A series of minibinder variants against Enterococcus UreF

The target was the urease accessory protein UreF from Enterococcus.

Target sequence: MITNLFLFQMNDSNFPIGSFSHSYGFETYLHQERIKDAEAFEAWLRQFLTHQVLSTDGLAIRKSFEALERESLTDVLEINRELNSLLLPSEMRQANKKMGQQFLNIGNSLMEEALLNNYQLQLKEQQLAPHPAIVFGLLAYCSQADVTETLSVYLLNTTIAMVQNAVRGVPIGQVAGQKIIYRLSQEIPQMTENICNLSNDHFGATAPGIEIAQMQHEFLFARNFMS

Starting minibinder sequence: GIEVEVFINDKEYTYKLRLRIDKEDVNKLVEATLAFLGFELIEETEEYKVYEGEYEYDPRDDLEKVLRIIAHRIKALVSMLRDF

The predicted pose of the binder on its target:
Amino acid sequence: MITNLFLFQMNDSNFPIGSFSHSYGFETYLHQERIKDAEAFEAWLRQFLTHQVLSTDGLAIRKSFEALERESLTDVLEINRELNSLLLPSEMRQANKKMGQQFLNIGNSLMEEALLNNYQLQLKEQQLAPHPAIVFGLLAYCSQADVTETLSVYLLNTTIAMVQNAVRGVPIGQVAGQKIIYRLSQEIPQMTENICNLSNDHFGATAPGIEIAQMQHEFLFARNFMS
Amino acid sequence: GIEVEVFINDKEYTYKLRLRIDKEDVNKLVEATLAFLGFELIEETEEYKVYEGEYEYDPRDDLEKVLRIIAHRIKALVSMLRDF
């Protein structure tokens, strides 16, 4: 259950966080009428959360909490760098970088935590952009939220942000949007549990030859072209 | 079925993912997902559609890391498309 009021503040529409970066390309898609009704949008959003968000942002937040328990900001920065490499296309990646920096700036102005200051200093030293999901996790950690609470709120914020874009862009009705949020919110506890049960090999630890070989069974293959 | 080709440009630190998807497996949700993830339709025949997306990678990563990132991205993408 969410008992941290700061997590509610970060879910506020005036607090654009990692989920906002996912909506950039979605506006273009809505204009092209690829998703035309509330039922199709909900099905899409469920799969997006399940297959993209959980295994990228969700896993990264969990791994960041584990790294912070080991007192390793170095590991958090590596997770941040890896997550930046898993970003969507270049336009969304640029928007994501701007959002992460704005989010961190707001976080630093609200919280005077040595952890956040050190994170910002290390980002500058490594010429690394803060990722909004990592910033969200750090702020939640500094506010004493546990990882389960943090993941649930992150997924809820992503859901709300995407639904609000659909309300404006599809459009879908406000009531239909609230119904989607309500139904998907019932699944968030299970999604959170799934993130907590993912192996670290799902994110950045797996030998790439093994994963590529498994995909080739289904006519997937990778080529390495050096130019 | 879905076939994936990967093209790595180590001078620009980019890679392209090219997906060939049989037309029977293409529906509106598949196309929605590909558009959202930045893929463009580059070829269409009577039997399949070909989509392509371009992404950057961190110049500090060696080849093993780059391939690991690409494999993770392909796995997530294919898993999402199959559930439609």

Every structure here was modelled, and every statement about binding is a prediction from those models, not a measurement.

The first trial was G38W, which seemed to leave predicted affinity where it was. The binder's Gly38, in a loop, only grazed the target's Pro89. Tryptophan lay against Pro89, Glu91 and Met92, but elsewhere the binder's His72 lost a hydrogen bond to the target backbone, so gains and losses may have cancelled. The starting design remained the baseline, the best design so far, on which each trial was built.

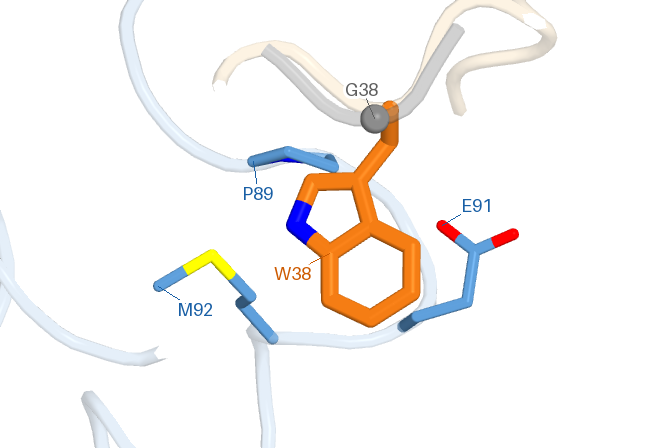
G38W, with the old side chain in gray, the new one in orange, and target residues Pro89, Glu91 and Met92 in blue. Each close-up shows one of several predicted models, with close polar atoms joined by dashes; the text counts only contacts that most of the models share.

After R68W, predicted binding was on par with the baseline. Arg68, on the binder's second helix, had rested on the target's Gly204 and Ala205 and hydrogen-bonded to the Gly204 backbone. Tryptophan gave up that bond and leaned on Phe203 and Gly204, apparently an even trade. Arginine was kept.

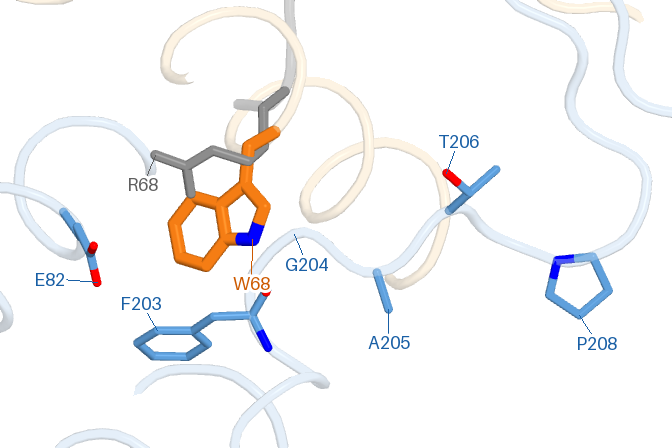
R68W beside target residues Phe203, Gly204 and Ala205.

In the Y55A variant, modelled binding was as strong as in the baseline. The binder's Tyr55 had reached from the fourth strand to the target's Leu88 and Pro89, whereas alanine touched Leu87. The aromatic ring thus seemed dispensable in this setting, although it stayed in the design.

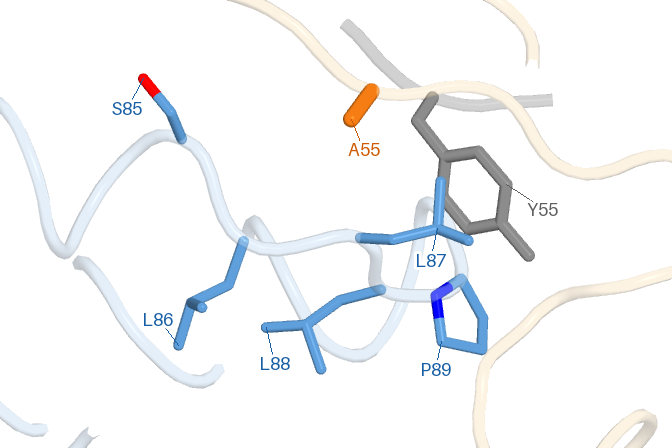
Y55A with target residues Leu87, Leu88 and Pro89.

Here's what D83N did to this binder: it raised predicted affinity. Asp83, at the end of the binder's second helix, had a hydrogen bond to the target's His51. Asparagine preserved it and also settled against the target's Gln47. A neutral amide is easier to withdraw from water than a carboxylate, which may explain the benefit. D83N joined the baseline.

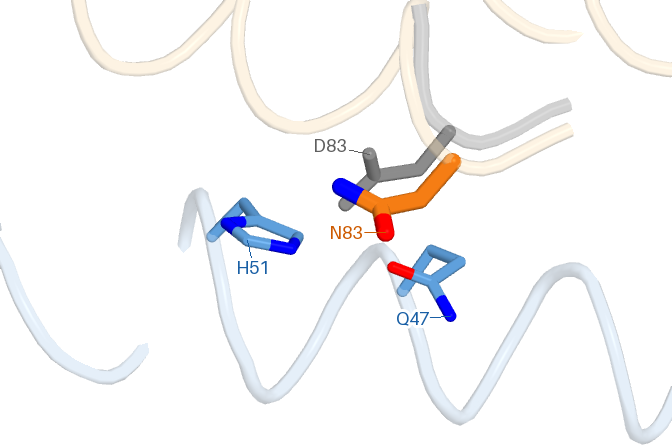
D83N with target residues Gln47 and His51.

Next to that baseline, the D10L variant was predicted to bind equally well. The binder's loop residue Asp10 had no lasting contact with the target. Leucine lay against the target's Glu218, and their backbones formed a hydrogen bond. The contacts don't explain why this brought no gain, and the mutation was set aside.

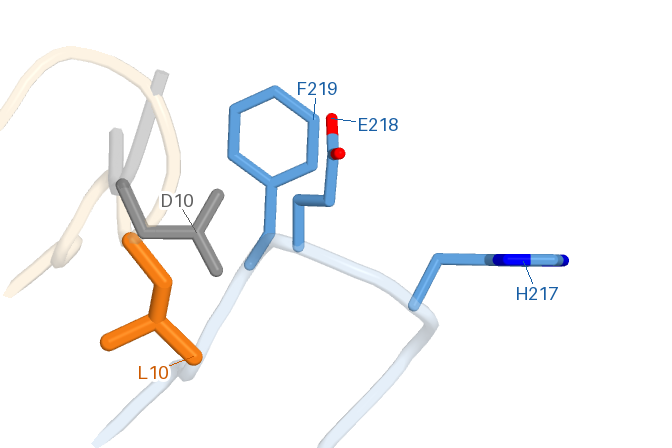
D10L near target residues His217, Glu218 and Phe219.

Let's talk about R68Q. It didn't change predicted binding. Glutamine touched the target's Gly204 just as arginine did in the baseline. Taken with the tryptophan variant, this suggested that binder position 68 had no particular need for a positive charge. The baseline stood.

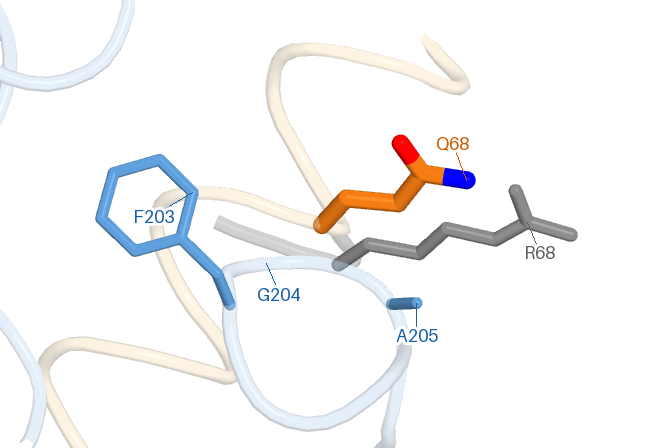
R68Q with target residues Phe203, Gly204 and Ala205.

Together, A71T and R73G appeared to leave computed affinity unchanged. On the binder's second helix, Thr71 reached the target's Ala207, where alanine had made no regular contact. Gly73, however, lacked the hydrogen bonds that arginine had donated to the backbone of the target's Leu86 and Leu87. The binder's Tyr15 and Leu17 now met Leu87, perhaps making up the difference. Neither mutation was kept.

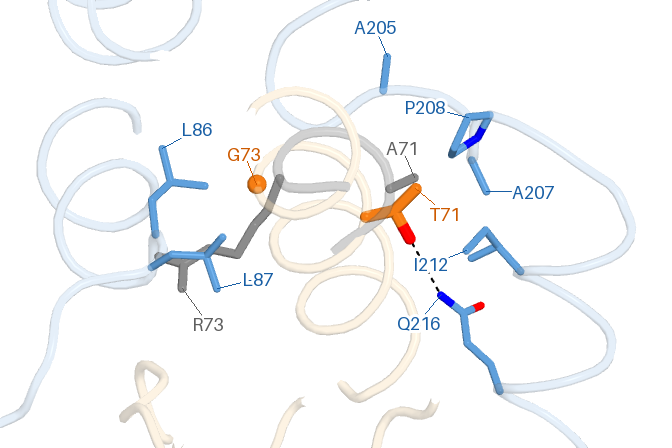
A71T and R73G with target residues Leu86, Leu87 and Ala207.

With E56N and I69V, expected binding matched that of the baseline. Glu56, on the binder's fourth strand, only brushed the target's Arg93 in the baseline model, while asparagine hydrogen-bonded to it. On the second helix, valine covered the same target residues as isoleucine, Ser85 and Leu86. A smaller hydrophobic side chain seemed acceptable there, at least in this pair, which went no further.

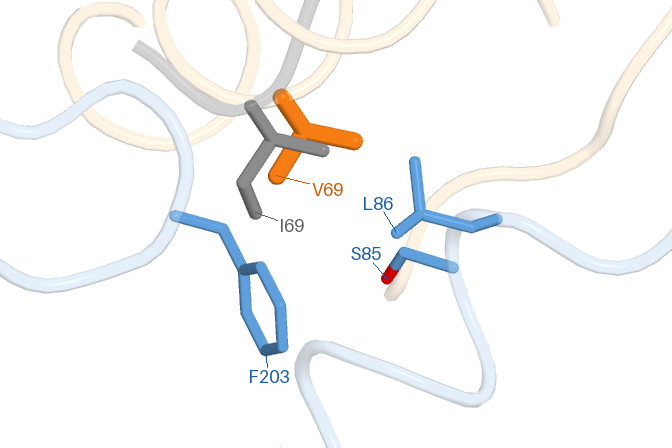
I69V with target residues Ser85, Leu86 and Phe203.

In the E5S variant, the predicted hold on the target was as firm as before. Glu5, on the binder's first strand, had only fleeting contact with the target's Phe221 and Arg223, and serine scarcely reached Leu220. There was probably little to lose or gain, and glutamate stayed.

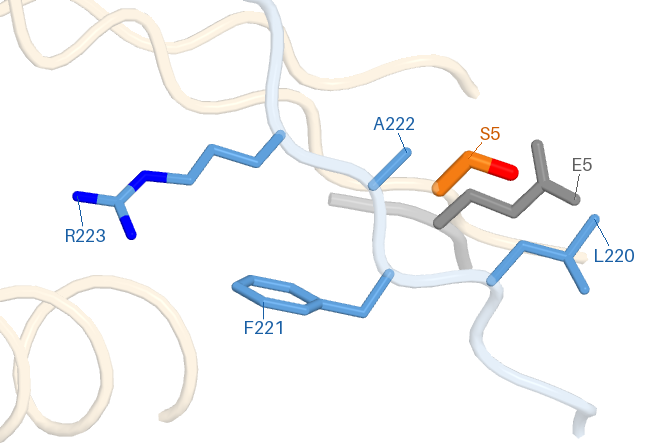
E5S near target residues Leu220, Phe221 and Arg223.

Here's what E56W and M80L did together: they lowered predicted affinity. The binder's Trp56 gained contact with the target's Pro89 and Arg93. Met80, on the second helix, had nestled among the target's Trp44, Gln47, Phe48, His51 and Gln52, and leucine lost touch with Trp44 and Gln52. Long, flexible methionine may fit this aromatic patch better than branched leucine, though the trial couldn't separate the two mutations. Both were dropped.

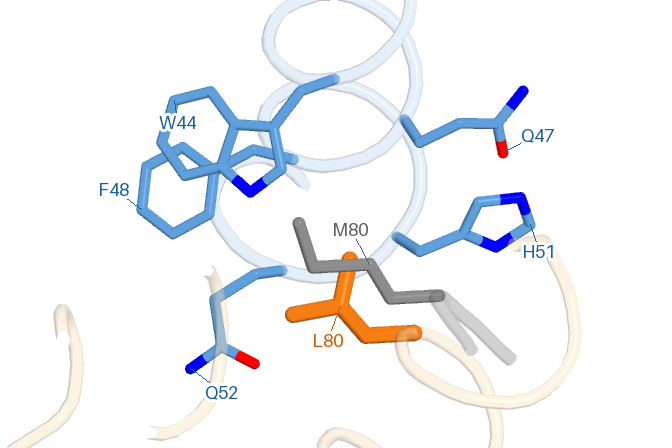
M80L among target residues Trp44, Gln47, Phe48, His51 and Gln52.

Compared with the baseline, the variant carrying K28E and N83S was predicted to bind better. The binder's Ser83 hydrogen-bonded to the target's Gln47, where asparagine had bonded to His51. On the first helix, position 28 hardly touched the target before or after, but glutamate plausibly suited the target's nearby Arg34 and Lys36 better than another positive charge did. Either mutation could have been responsible, and both entered the baseline.

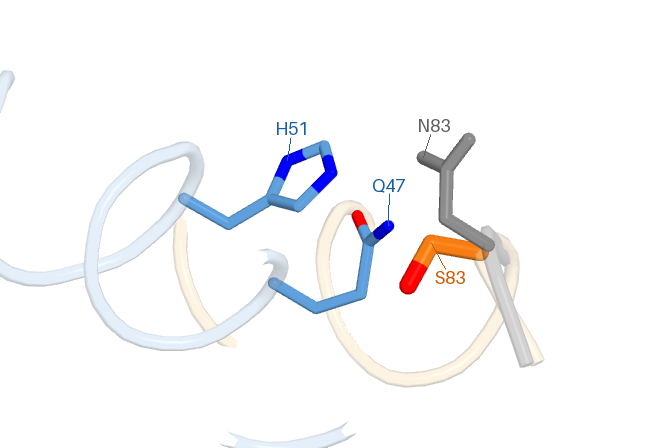
N83S with target residues Gln47 and His51.

Let's turn to V4A with E56L. The pair made no difference to modelled binding. The binder's Val4 had shared a backbone hydrogen bond with the target's Phe219, which disappeared with alanine as the binder shifted position. Leu56 replaced glutamate's salt bridge to the target's Arg93 with packing and a backbone hydrogen bond. The rearranged interface seemed to compensate, and the baseline was retained.

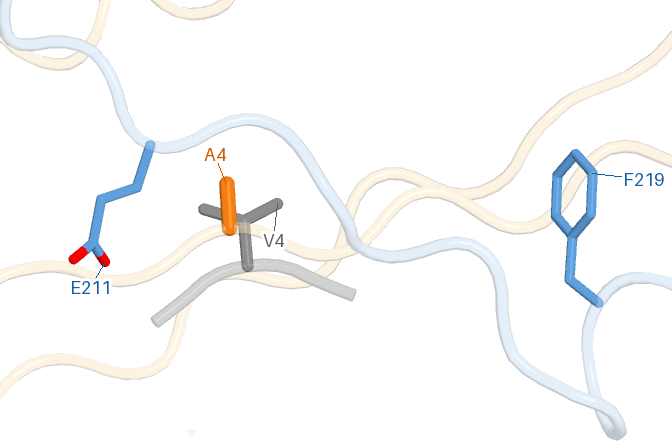
V4A with target residues Glu211 and Phe219.

It would seem that L37F left predicted affinity higher. Leu37, on the binder's first helix, had touched only the target's Leu88. Phenylalanine kept that contact and extended to Phe48, Gln52 and Leu87, bridging a target helix and loop. The larger ring probably filled a mostly hydrophobic space that leucine had left partly empty. This mutation was carried forward.

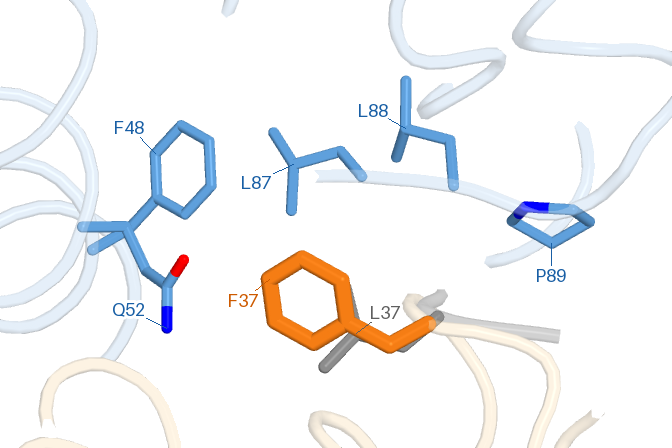
L37F among target residues Phe48, Gln52, Leu87 and Leu88.

After E31W and G38Y, computed binding was level with the new baseline. The binder's Trp31 lay against the target's Arg34, which glutamate had only skimmed. Tyr38 reached the target's Gly25, Leu88, Pro89 and Met92, and the binder sat somewhat differently. As with G38W, a large ring in place of this glycine added contact without evident benefit. Neither mutation was adopted.

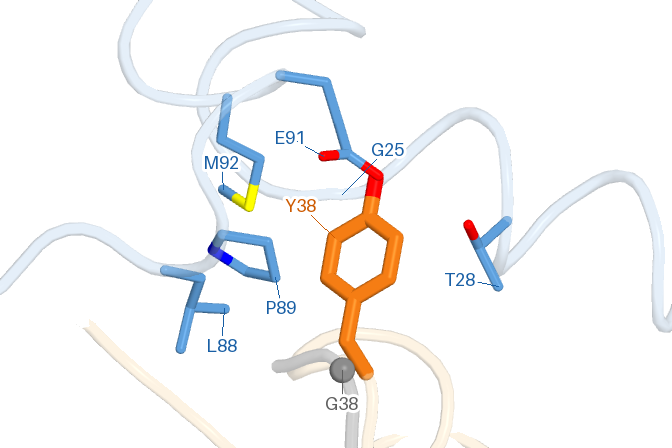
G38Y with target residues Gly25, Leu88, Pro89 and Met92.

In the variant with V6Q and A32W, predicted binding was far weaker than in the baseline. Binder position 6 made no consistent target contact in either form. Ala32, on the first helix, had sat against the target's Arg34 and Ile35, and tryptophan also met Tyr29 and Trp44. The binder shifted, and its Asp58 and Lys65 lost salt bridges to the target's Arg81 and Glu78. The bulky ring may have wedged the helix out of place, although glutamine could also have disturbed the first strand. The pair was discarded.

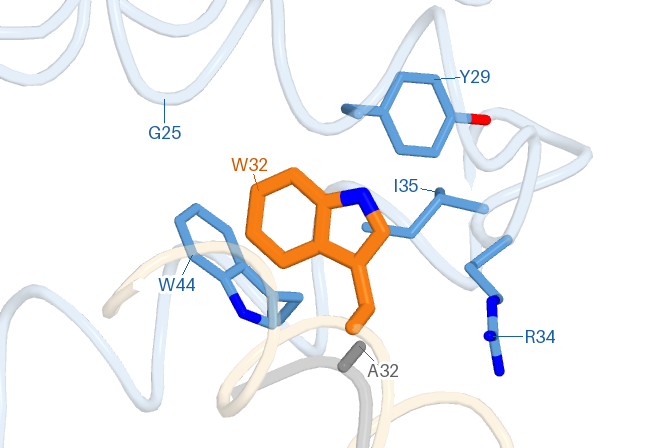
A32W with target residues Tyr29, Arg34, Ile35 and Trp44.

Here's what F36Y and R73N did: they kept expected affinity unchanged. Like phenylalanine, the binder's Tyr36 sat among the target's Phe26, Trp44 and Phe48. It exchanged contact with Tyr24 for Met92 and hydrogen-bonded to the His22 backbone. The binder's Asn73 still touched the target's Leu86 and Leu87, but without arginine's hydrogen bond. Preserving the ring at 36 may have been what mattered. The baseline stayed as it was.

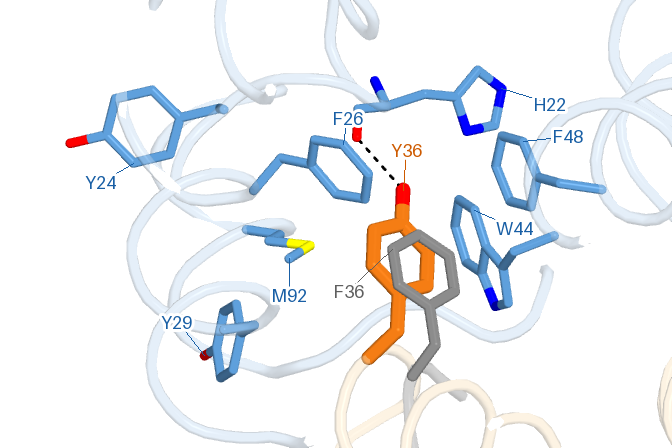
F36Y among target residues His22, Phe26, Trp44, Phe48 and Met92.

Next to the baseline, the variant with F36L and L67V was predicted to bind worse. The binder's Leu36 still reached the target's Phe26 and Trp44 but lost Tyr24 and Phe48. The binder moved, and its Val67 met the target's Ile212, which Leu67 had not. An underfilled aromatic pocket seemed the likelier cause, though neither mutation was tried alone. Both were left behind.

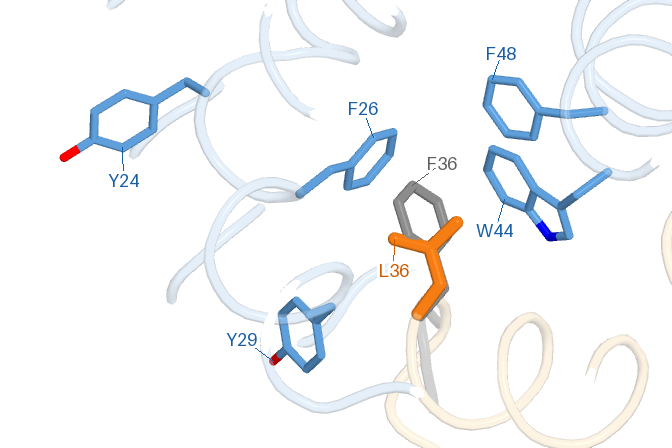
F36L among target residues Tyr24, Phe26, Trp44 and Phe48.

Let's talk about R73A with A76N. The pair helped predicted binding. The binder's Ala73 stayed against the target's Leu87 but lost arginine's hydrogen bond to the Leu86 backbone. Meanwhile the binder's Tyr15 bonded to the target backbone at Ser85 and Leu87, perhaps using the vacated room. Asn76, on the second helix, kept alanine's backbone hydrogen bond to the target's Gln52 and added a side-chain bond to Ser55. The credit belonged to the pair, and both were kept.

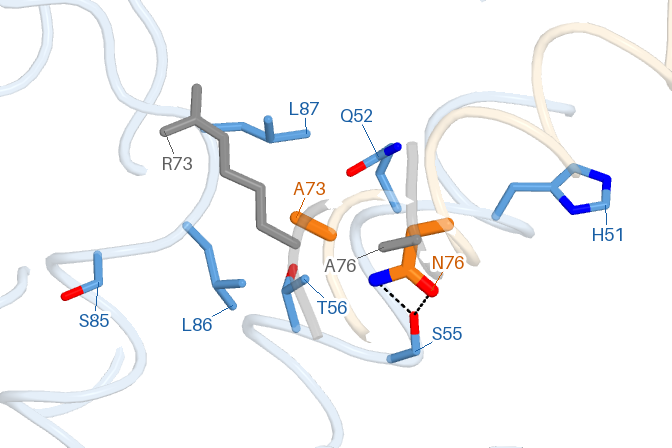
R73A and A76N with target residues Gln52, Ser55, Ser85, Leu86 and Leu87.

That variant was the best of the series. It carried K28E, L37F, R73A, A76N and D83S, the last by way of asparagine. It was predicted to bind far better than the starting design, with a confidently modelled interface.

Final sequence: GIEVEVFINDKEYTYKLRLRIDKEDVNELVEATLAFFGFELIEETEEYKVYEGEYEYDPRDDLEKVLRIIAHAIKNLVSMLRSF

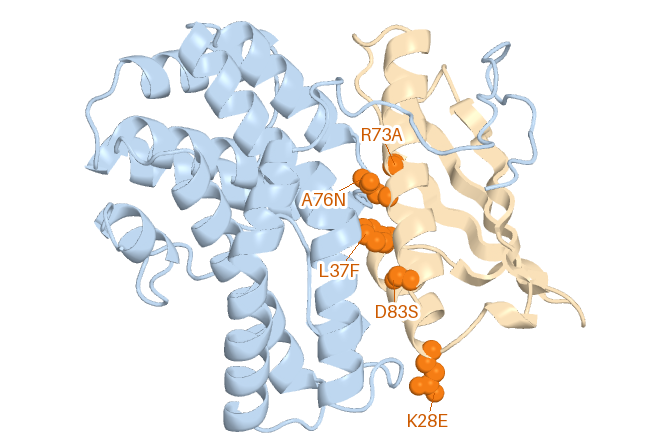
The final complex, with the target in pale blue, the binder in pale orange, and side chains that differ from the start as orange spheres.

So what did this target want from a binder? The predictions favored aromatic rings at binder positions 36 and 37, one in the pocket around the target's Trp44 and Phe48, the other reaching toward Gln52 and Leu87. Alongside them, the best design kept a small alanine at 32 and a flexible methionine at 80. Along the second helix, the predictions favored neutral hydrogen-bonding side chains at 76 and 83, facing the target's Ser55 and Gln47, with alanine at 73 accompanying Asn76. Charges were largely complementary: the binder's Asp58 and Asp61 met the target's Arg81, its Lys65 met Glu78 and Glu82, and its Glu28 lay near a basic loop.

Extra bulk at binder positions 38 and 68 brought no predicted gain. The mutations to avoid, with the caution that each was tried only in a pair, were those that seemed to spoil the fit around the target's aromatic residues: leucine at 36 or 80 and, above all, tryptophan at 32.